# A nanobody against a ParB/Sulfiredoxin domain-containing protein

The target is a ParB/Sulfiredoxin domain-containing protein from leotiomyceta.

Target sequence: MTPKEPYLLGLVRIRLANLKPDPMKHIQTAKVDQLVEGFRKFGCGNDINKHAIPALMDRASFRDALAQAGIQSFSLCDVEEGSQLLSLPDTEKLAILYGEHRLEAARRHLPADNRWWLVKVYDRSRFNKIHENQTW

Starting nanobody, numbered sequentially along the chain: QVQLQESGGGLVQPGGSLRLSCAASGTFYSIEGMGWYRQAPGKERELVASIFGRYLTAYAESVEGRFTISRDNVKNTLYLQMNSLKPEDTAMYYCRDEETESWGQGTQVTVSS

All structures and binding effects here come from computation, not measurement.

## CDR2 and CDR3

Problem: What is the binding verdict on changing the binder's leucine 56 to arginine and glutamate 98 to glycine?

Solution: Unfavorable, with weaker binding predicted. Leu56 in CDR2 lies against target Lys129, and Glu98 in CDR3 forms a backbone hydrogen bond with target Tyr98. The variant cannot be placed reliably on the target. Arginine may repel the lysine and glycine may loosen CDR3, but their effects cannot be separated.

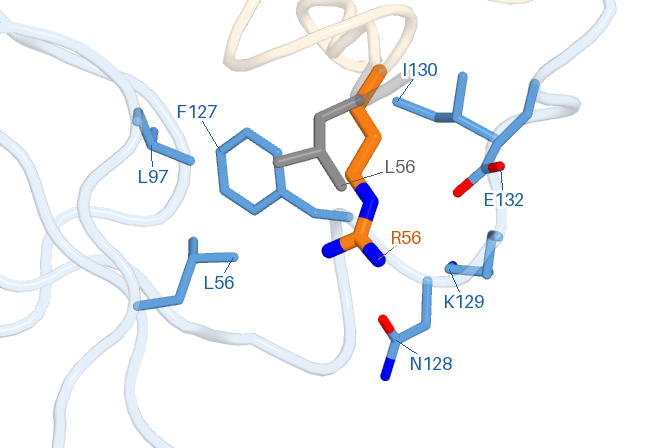
Leucine 56 to arginine near target Phe127 and Lys129, with the old side chain gray, the new one orange and target residues blue. Here and below, any dashes link polar atoms that lie close in one sampled model; the description keeps to bonds found in a majority of the models.

Problem: Would skipping serine 50 to phenylalanine mean missing a better binder?

Solution: No, predicted binding falls sharply. Ser50 in CDR2 has no stable contact with the target, yet phenylalanine leaves the model without a dependable binding position. There may be too little room for a ring.

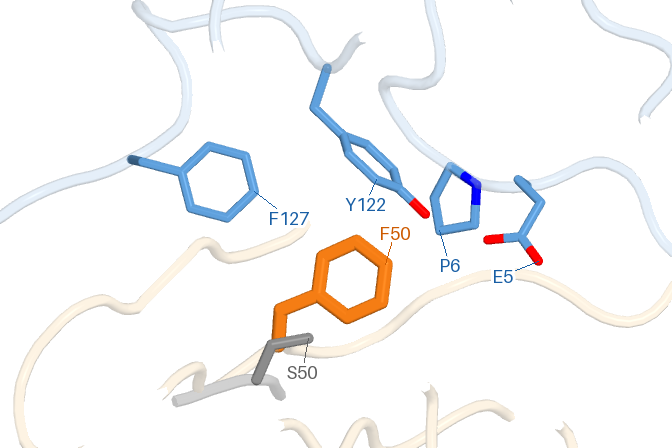
Serine 50 to phenylalanine near target Pro6, Tyr122 and Phe127.

Problem: Is binding lower or higher after arginine 54 to phenylalanine?

Solution: Lower, in the prediction. Arg54 in CDR2 only grazes target Ile130, and phenylalanine merely brushes Ile130 and Asp22. The edit probably gives up a useful positive charge near that aspartate without gaining firm packing.

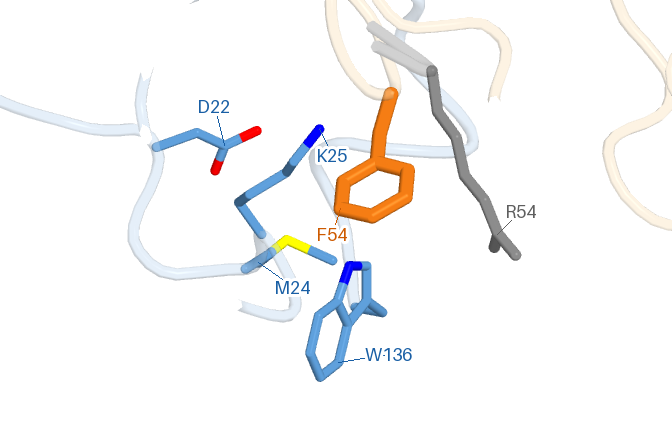
Arginine 54 to phenylalanine near target Asp22, Met24 and Trp136.

Problem: What affinity change is expected from tyrosine 55 to histidine with alanine 58 to valine?

Solution: A predicted increase, and this variant becomes the parent sequence. Both sites are in CDR2. His55 keeps the main-chain hydrogen bond to target Ile130. Val58 retains alanine's packing on target Tyr7 and Phe127 and also reaches Arg126, which now forms a salt bridge with binder Glu61. Fuller packing at 58 is a plausible cause, though neither edit is tested alone.

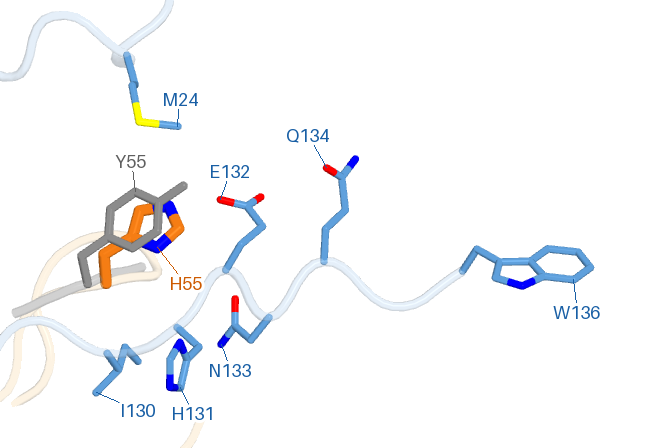
Tyrosine 55 to histidine near target Ile130, His131 and Glu132.

## CDR2 and the target surface around Phe127

Problem: After phenylalanine 52 to leucine, how well does the nanobody bind?

Solution: Much less well, the model predicts. Phe52 in CDR2 rests on target Leu97, Tyr98 and Phe127, and with leucine no reliable complex emerges. A shorter, branched side chain may fit this hydrophobic patch poorly.

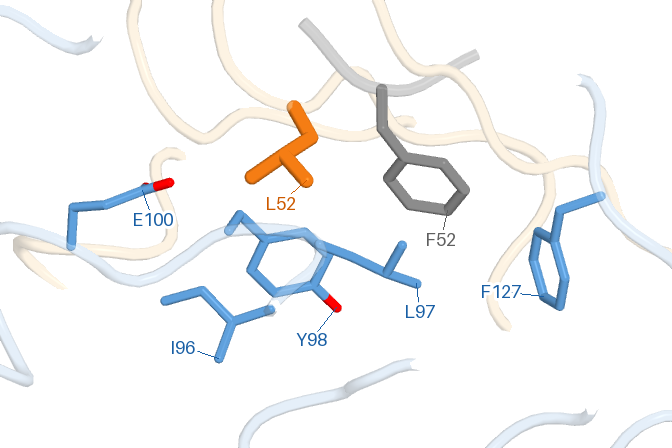
Phenylalanine 52 to leucine near target Leu97, Tyr98 and Phe127.

Problem: Would leucine 56 to tryptophan make the binder worse or better?

Solution: Better, by prediction, and the edit joins the parent sequence. In the parent, binder Leu56 packs only on target Phe127. Tryptophan spreads across the target's Leu56, Leu97, Arg124, Phe127, Asn128 and Lys129. Its broad ring likely covers hydrophobic surface that leucine cannot reach.

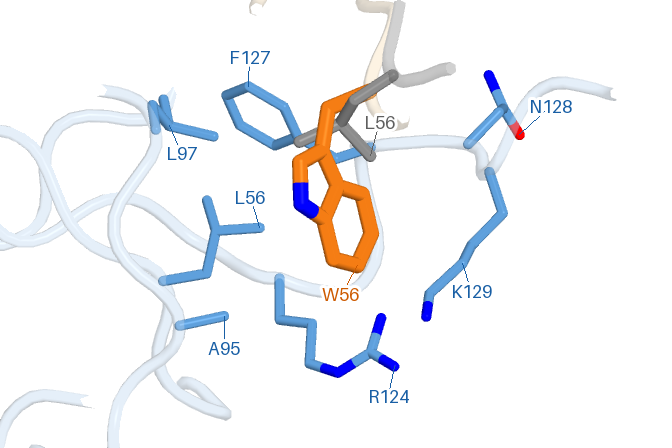
Leucine 56 to tryptophan among target Leu56, Leu97, Phe127 and Lys129.

Problem: What is the verdict on tyrosine 59 to phenylalanine?

Solution: Indifferent, with no real change predicted, so the parent sequence stays. This CDR2 residue hydrogen bonds to target Tyr7 through the backbone both before and after the edit. The hydroxyl appears dispensable.

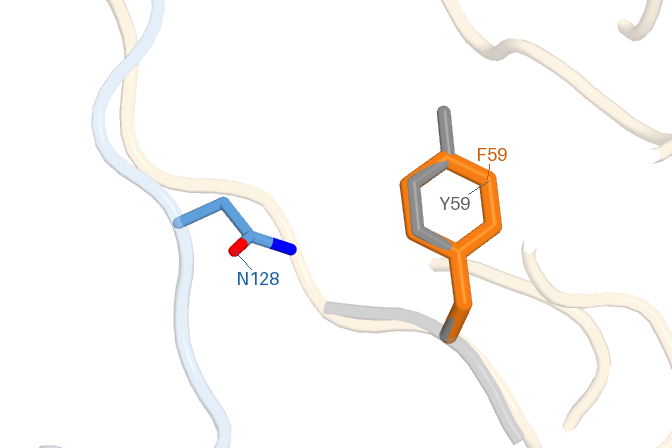
Tyrosine 59 to phenylalanine near target Asn128.

Problem: Would passing over tyrosine 59 to aspartate with glutamate 99 to phenylalanine mean missing a better binder?

Solution: No, modelled binding declines. Asp59 preserves the backbone bond to target Tyr7, and binder Trp56 adds contact with target Ala95. In CDR3, Phe99 packs on target Tyr98 and Arg102 but cannot make glutamate's salt bridge to Arg102. That loss may be the cause, although Asp59 could contribute.

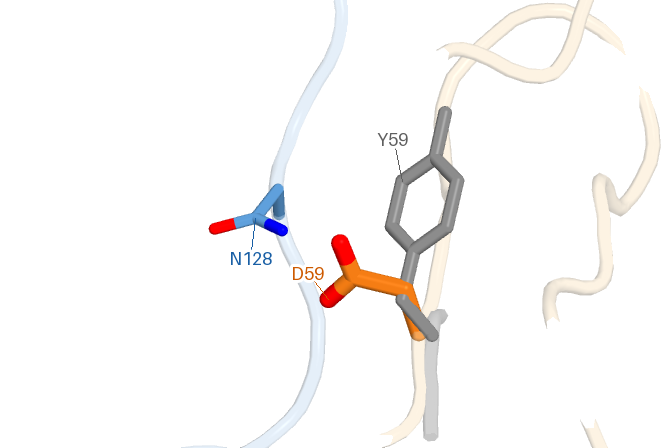
Tyrosine 59 to aspartate near target Asn128.

Problem: Does glycine 53 to isoleucine lower or raise binding?

Solution: Neither; the prediction is essentially the same, and the edit is not kept. Gly53 in CDR2 lightly touches target Leu97 and Trp136. Isoleucine finds no lasting contact, and binder Phe52 loses its packing on target Phe127. The added bulk seems to bring nothing useful.

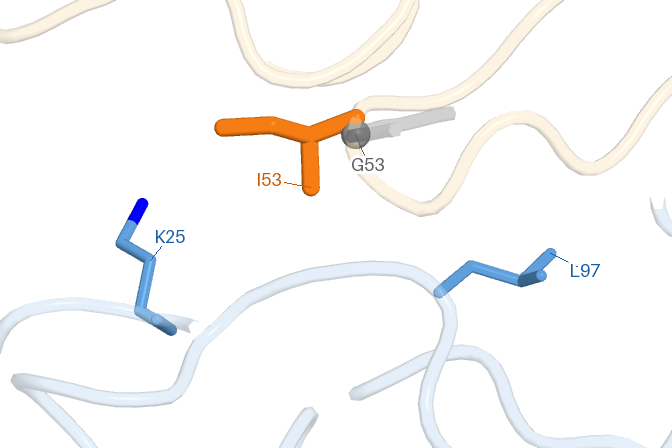
Glycine 53 to isoleucine near target Lys25 and Leu97.

Problem: What affinity change is expected for threonine 57 to valine?

Solution: A predicted increase, so Val57 enters the parent sequence. This CDR2 position keeps its main-chain hydrogen bond to target Asn128 and its packing on Ile130. Valine also packs on Asn128, and binder His55 settles against target Lys129. Replacing a hydroxyl with a methyl preserves the shape and probably suits the nonpolar Ile130.

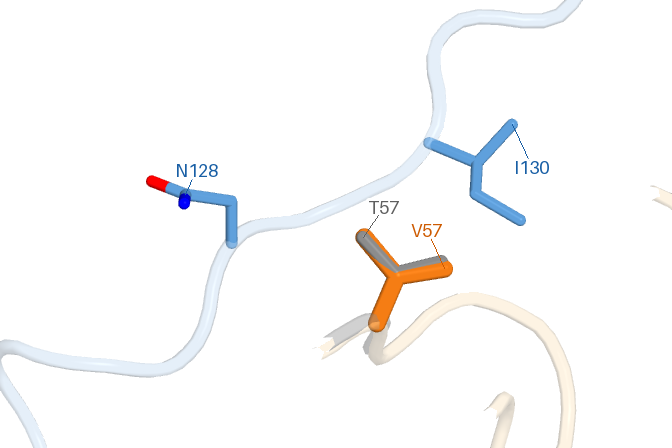
Threonine 57 to valine beside target Asn128 and Ile130.

Problem: How well does the current parent sequence bind after serine 50 to phenylalanine?

Solution: Far less well, according to the model. Neither side chain holds a contact with the target, so the contacts do not explain the drop. A ring may disturb the shape of CDR2 itself, which would also fit the earlier trial.

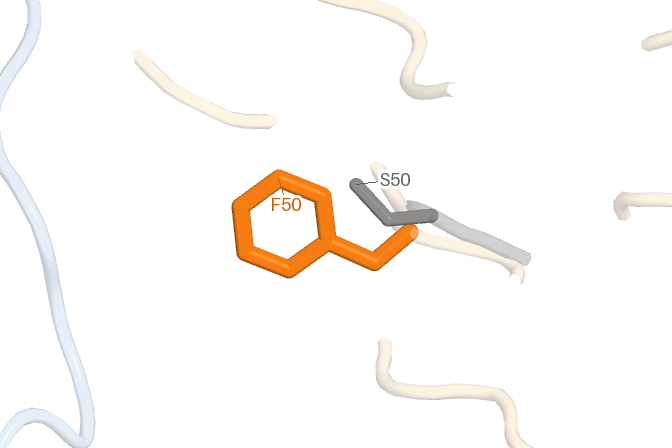
Serine 50 to phenylalanine, with no target residue close enough to be drawn.

Problem: Would phenylalanine 52 to methionine make binding worse or better?

Solution: Neither, in the prediction, and Phe52 stays. Methionine holds target Leu97 and Tyr98 but releases Phe127, while binder Val57 stops packing on target Asn128. Elsewhere, binder Tyr29 meets target Lys31, and binder Glu64 forms a salt bridge with target Arg126. Flexible methionine may adapt where leucine cannot, though the two edits have different parents.

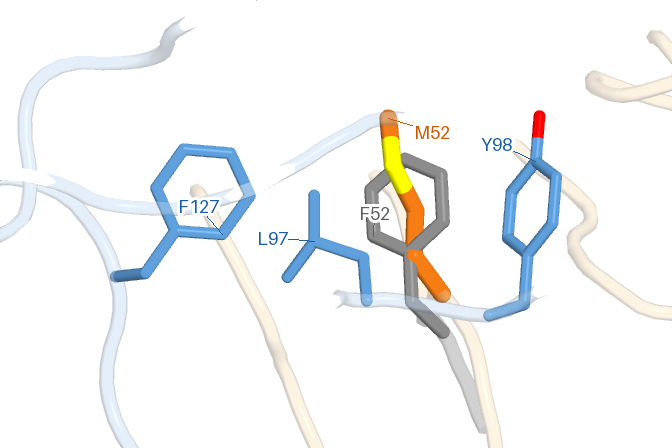
Phenylalanine 52 to methionine near target Leu97, Tyr98 and Phe127.

## CDR2 and the flanking loops

Problem: What is the verdict on glutamate 32 to proline with valine 57 to leucine?

Solution: Unfavorable, with weaker binding expected. Glu32 in CDR1 forms a salt bridge with target Lys25 and packs on Tyr98. Proline loses both, though it removes a negative charge near target Glu100. Leu57 keeps the backbone bond to target Asn128 and the Ile130 contact, but no longer packs on Asn128.

Binder Arg54 also loses a salt bridge with target Asp22 and its packing on Met24. Binder His55 shifts from target Lys129 to Asp22, and Trp56 gains target Ala95. The lost salt bridges may explain the decline, but neither edit can be singled out.

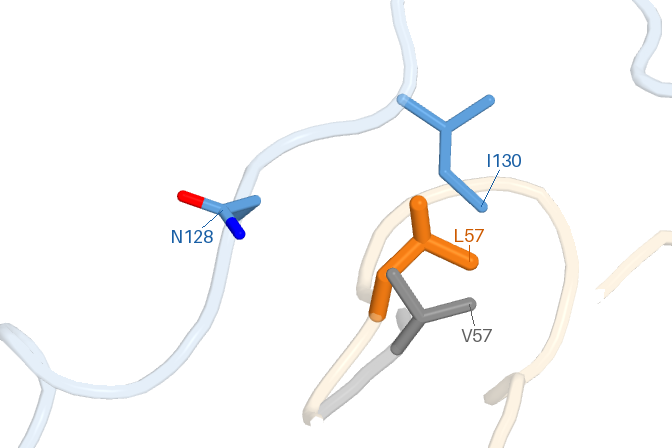
Valine 57 to leucine beside target Asn128 and Ile130.

Problem: Would omitting tyrosine 29 to tryptophan with tyrosine 59 to leucine mean missing a better binder?

Solution: No, predicted binding is about the same, and the parent sequence stands. In CDR1, Tyr29 has no stable contact, whereas tryptophan packs on target Ala30 and Lys31 and hydrogen bonds to Gln34. Leu59 moves the backbone bond from target Tyr7 to Arg126, and binder Val57 loses its packing on target Asn128. The gains may be minor or offset by the losses.

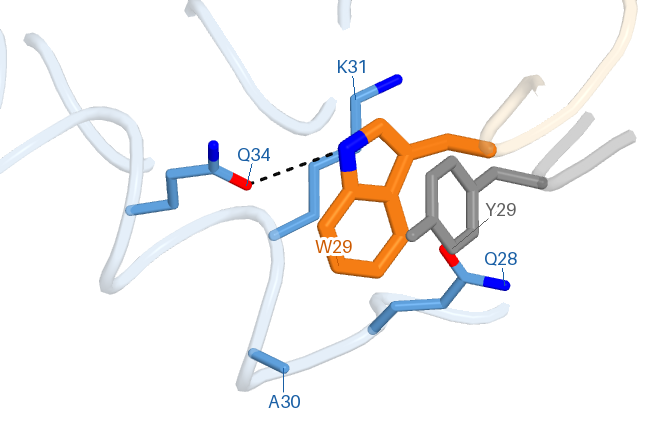
Tyrosine 29 to tryptophan near target Ala30, Lys31 and Gln34.

Problem: Is binding lower or higher after histidine 55 to tyrosine with tryptophan 56 to leucine?

Solution: Much lower, by prediction. Both edits restore starting residues. Tyr55 keeps the backbone bond to target Ile130 but leaves Lys129, and binder Leu56 retains only target Phe127 from tryptophan's broad footprint. Binder Arg54 loses target Asp22 and Met24, while Tyr29 picks up target Gln28 and Lys31. Since Trp56 helps on its own, its removal probably explains at least part of the fall.

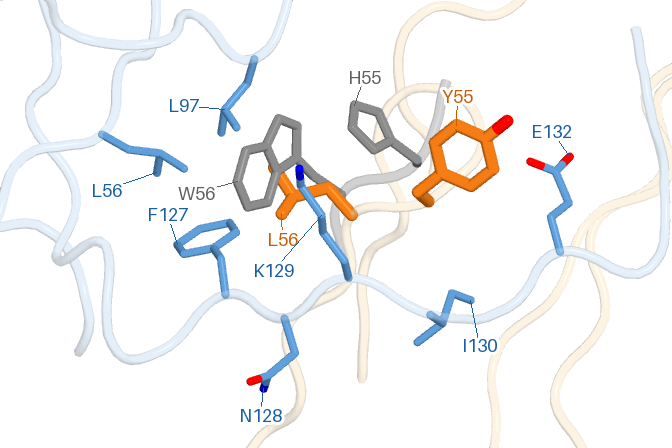
Tryptophan 56 to leucine and histidine 55 to tyrosine near target Leu97, Phe127, Lys129 and Ile130.

Problem: What affinity change is expected from valine 58 to tryptophan with threonine 100 to glutamate?

Solution: A predicted increase, and both edits are kept. Trp58 retains target Tyr7, Arg126 and Phe127 and extends to Pro6. In CDR3, Thr100 has no stable contact, but binder Glu100 makes a backbone hydrogen bond with target Lys50.

Binder Leu47 and Ser50 now pack on target Tyr7, with Ser50 also hydrogen bonding to it. Lost are the bond from binder Tyr59 to target Tyr7, the bridge from binder Glu61 to target Arg126, and binder Trp103's contact with target Pro3. Broader ring packing and an acid near a lysine could each help; their shares are unknown.

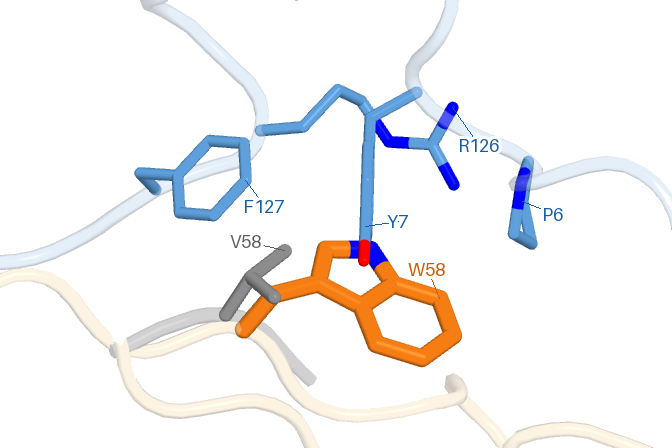
Valine 58 to tryptophan against target Pro6, Tyr7, Arg126 and Phe127.

## The whole interface

The best design carries His55, Trp56, Val57, Trp58 and Glu100. It is predicted to bind far better than the start, with a confidently modelled interface.

Final sequence: QVQLQESGGGLVQPGGSLRLSCAASGTFYSIEGMGWYRQAPGKERELVASIFGRHWVWYAESVEGRFTISRDNVKNTLYLQMNSLKPEDTAMYYCRDEEEESWGQGTQVTVSS

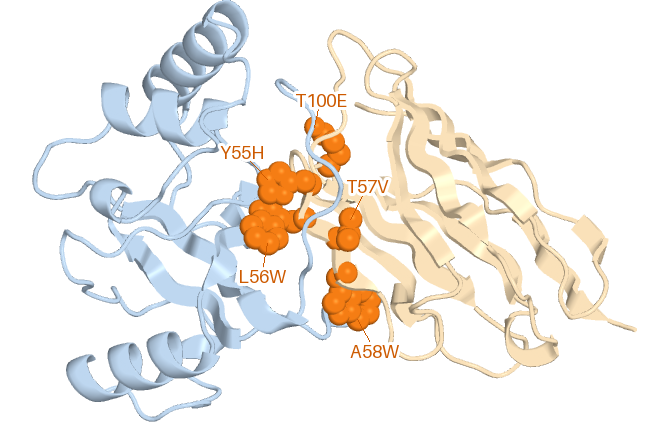
The final complex, with the target pale blue, the binder pale orange and side chains that differ from the start as orange spheres.

The predictions favor an interface carried by CDR2, with large hydrophobic side chains around target Phe127. Binder position 52 suits phenylalanine against target Leu97 and Tyr98, with methionine tolerated. Position 56 favors tryptophan, and the best design has another at 58, against target Pro6 and Tyr7. Valine at 57 suits target Ile130, while the main chain at 55 and 57 bonds to target Ile130 and Asn128.

Around this core, the favored design pairs opposite charges: binder Glu32 with target Lys25, Arg54 with target Asp22, Glu99 with target Arg102, and Glu101 with target Lys50. Binder positions 29, 53 and 59 show little to gain from the edits tried.

The predictions argue against phenylalanine at 50, where a small serine fits beside target Tyr7, and against leucine at 52, phenylalanine at 54 and a return to leucine at 56. Removing the acids at 32, 98 or 99 also looks risky, though each is tested only alongside another edit.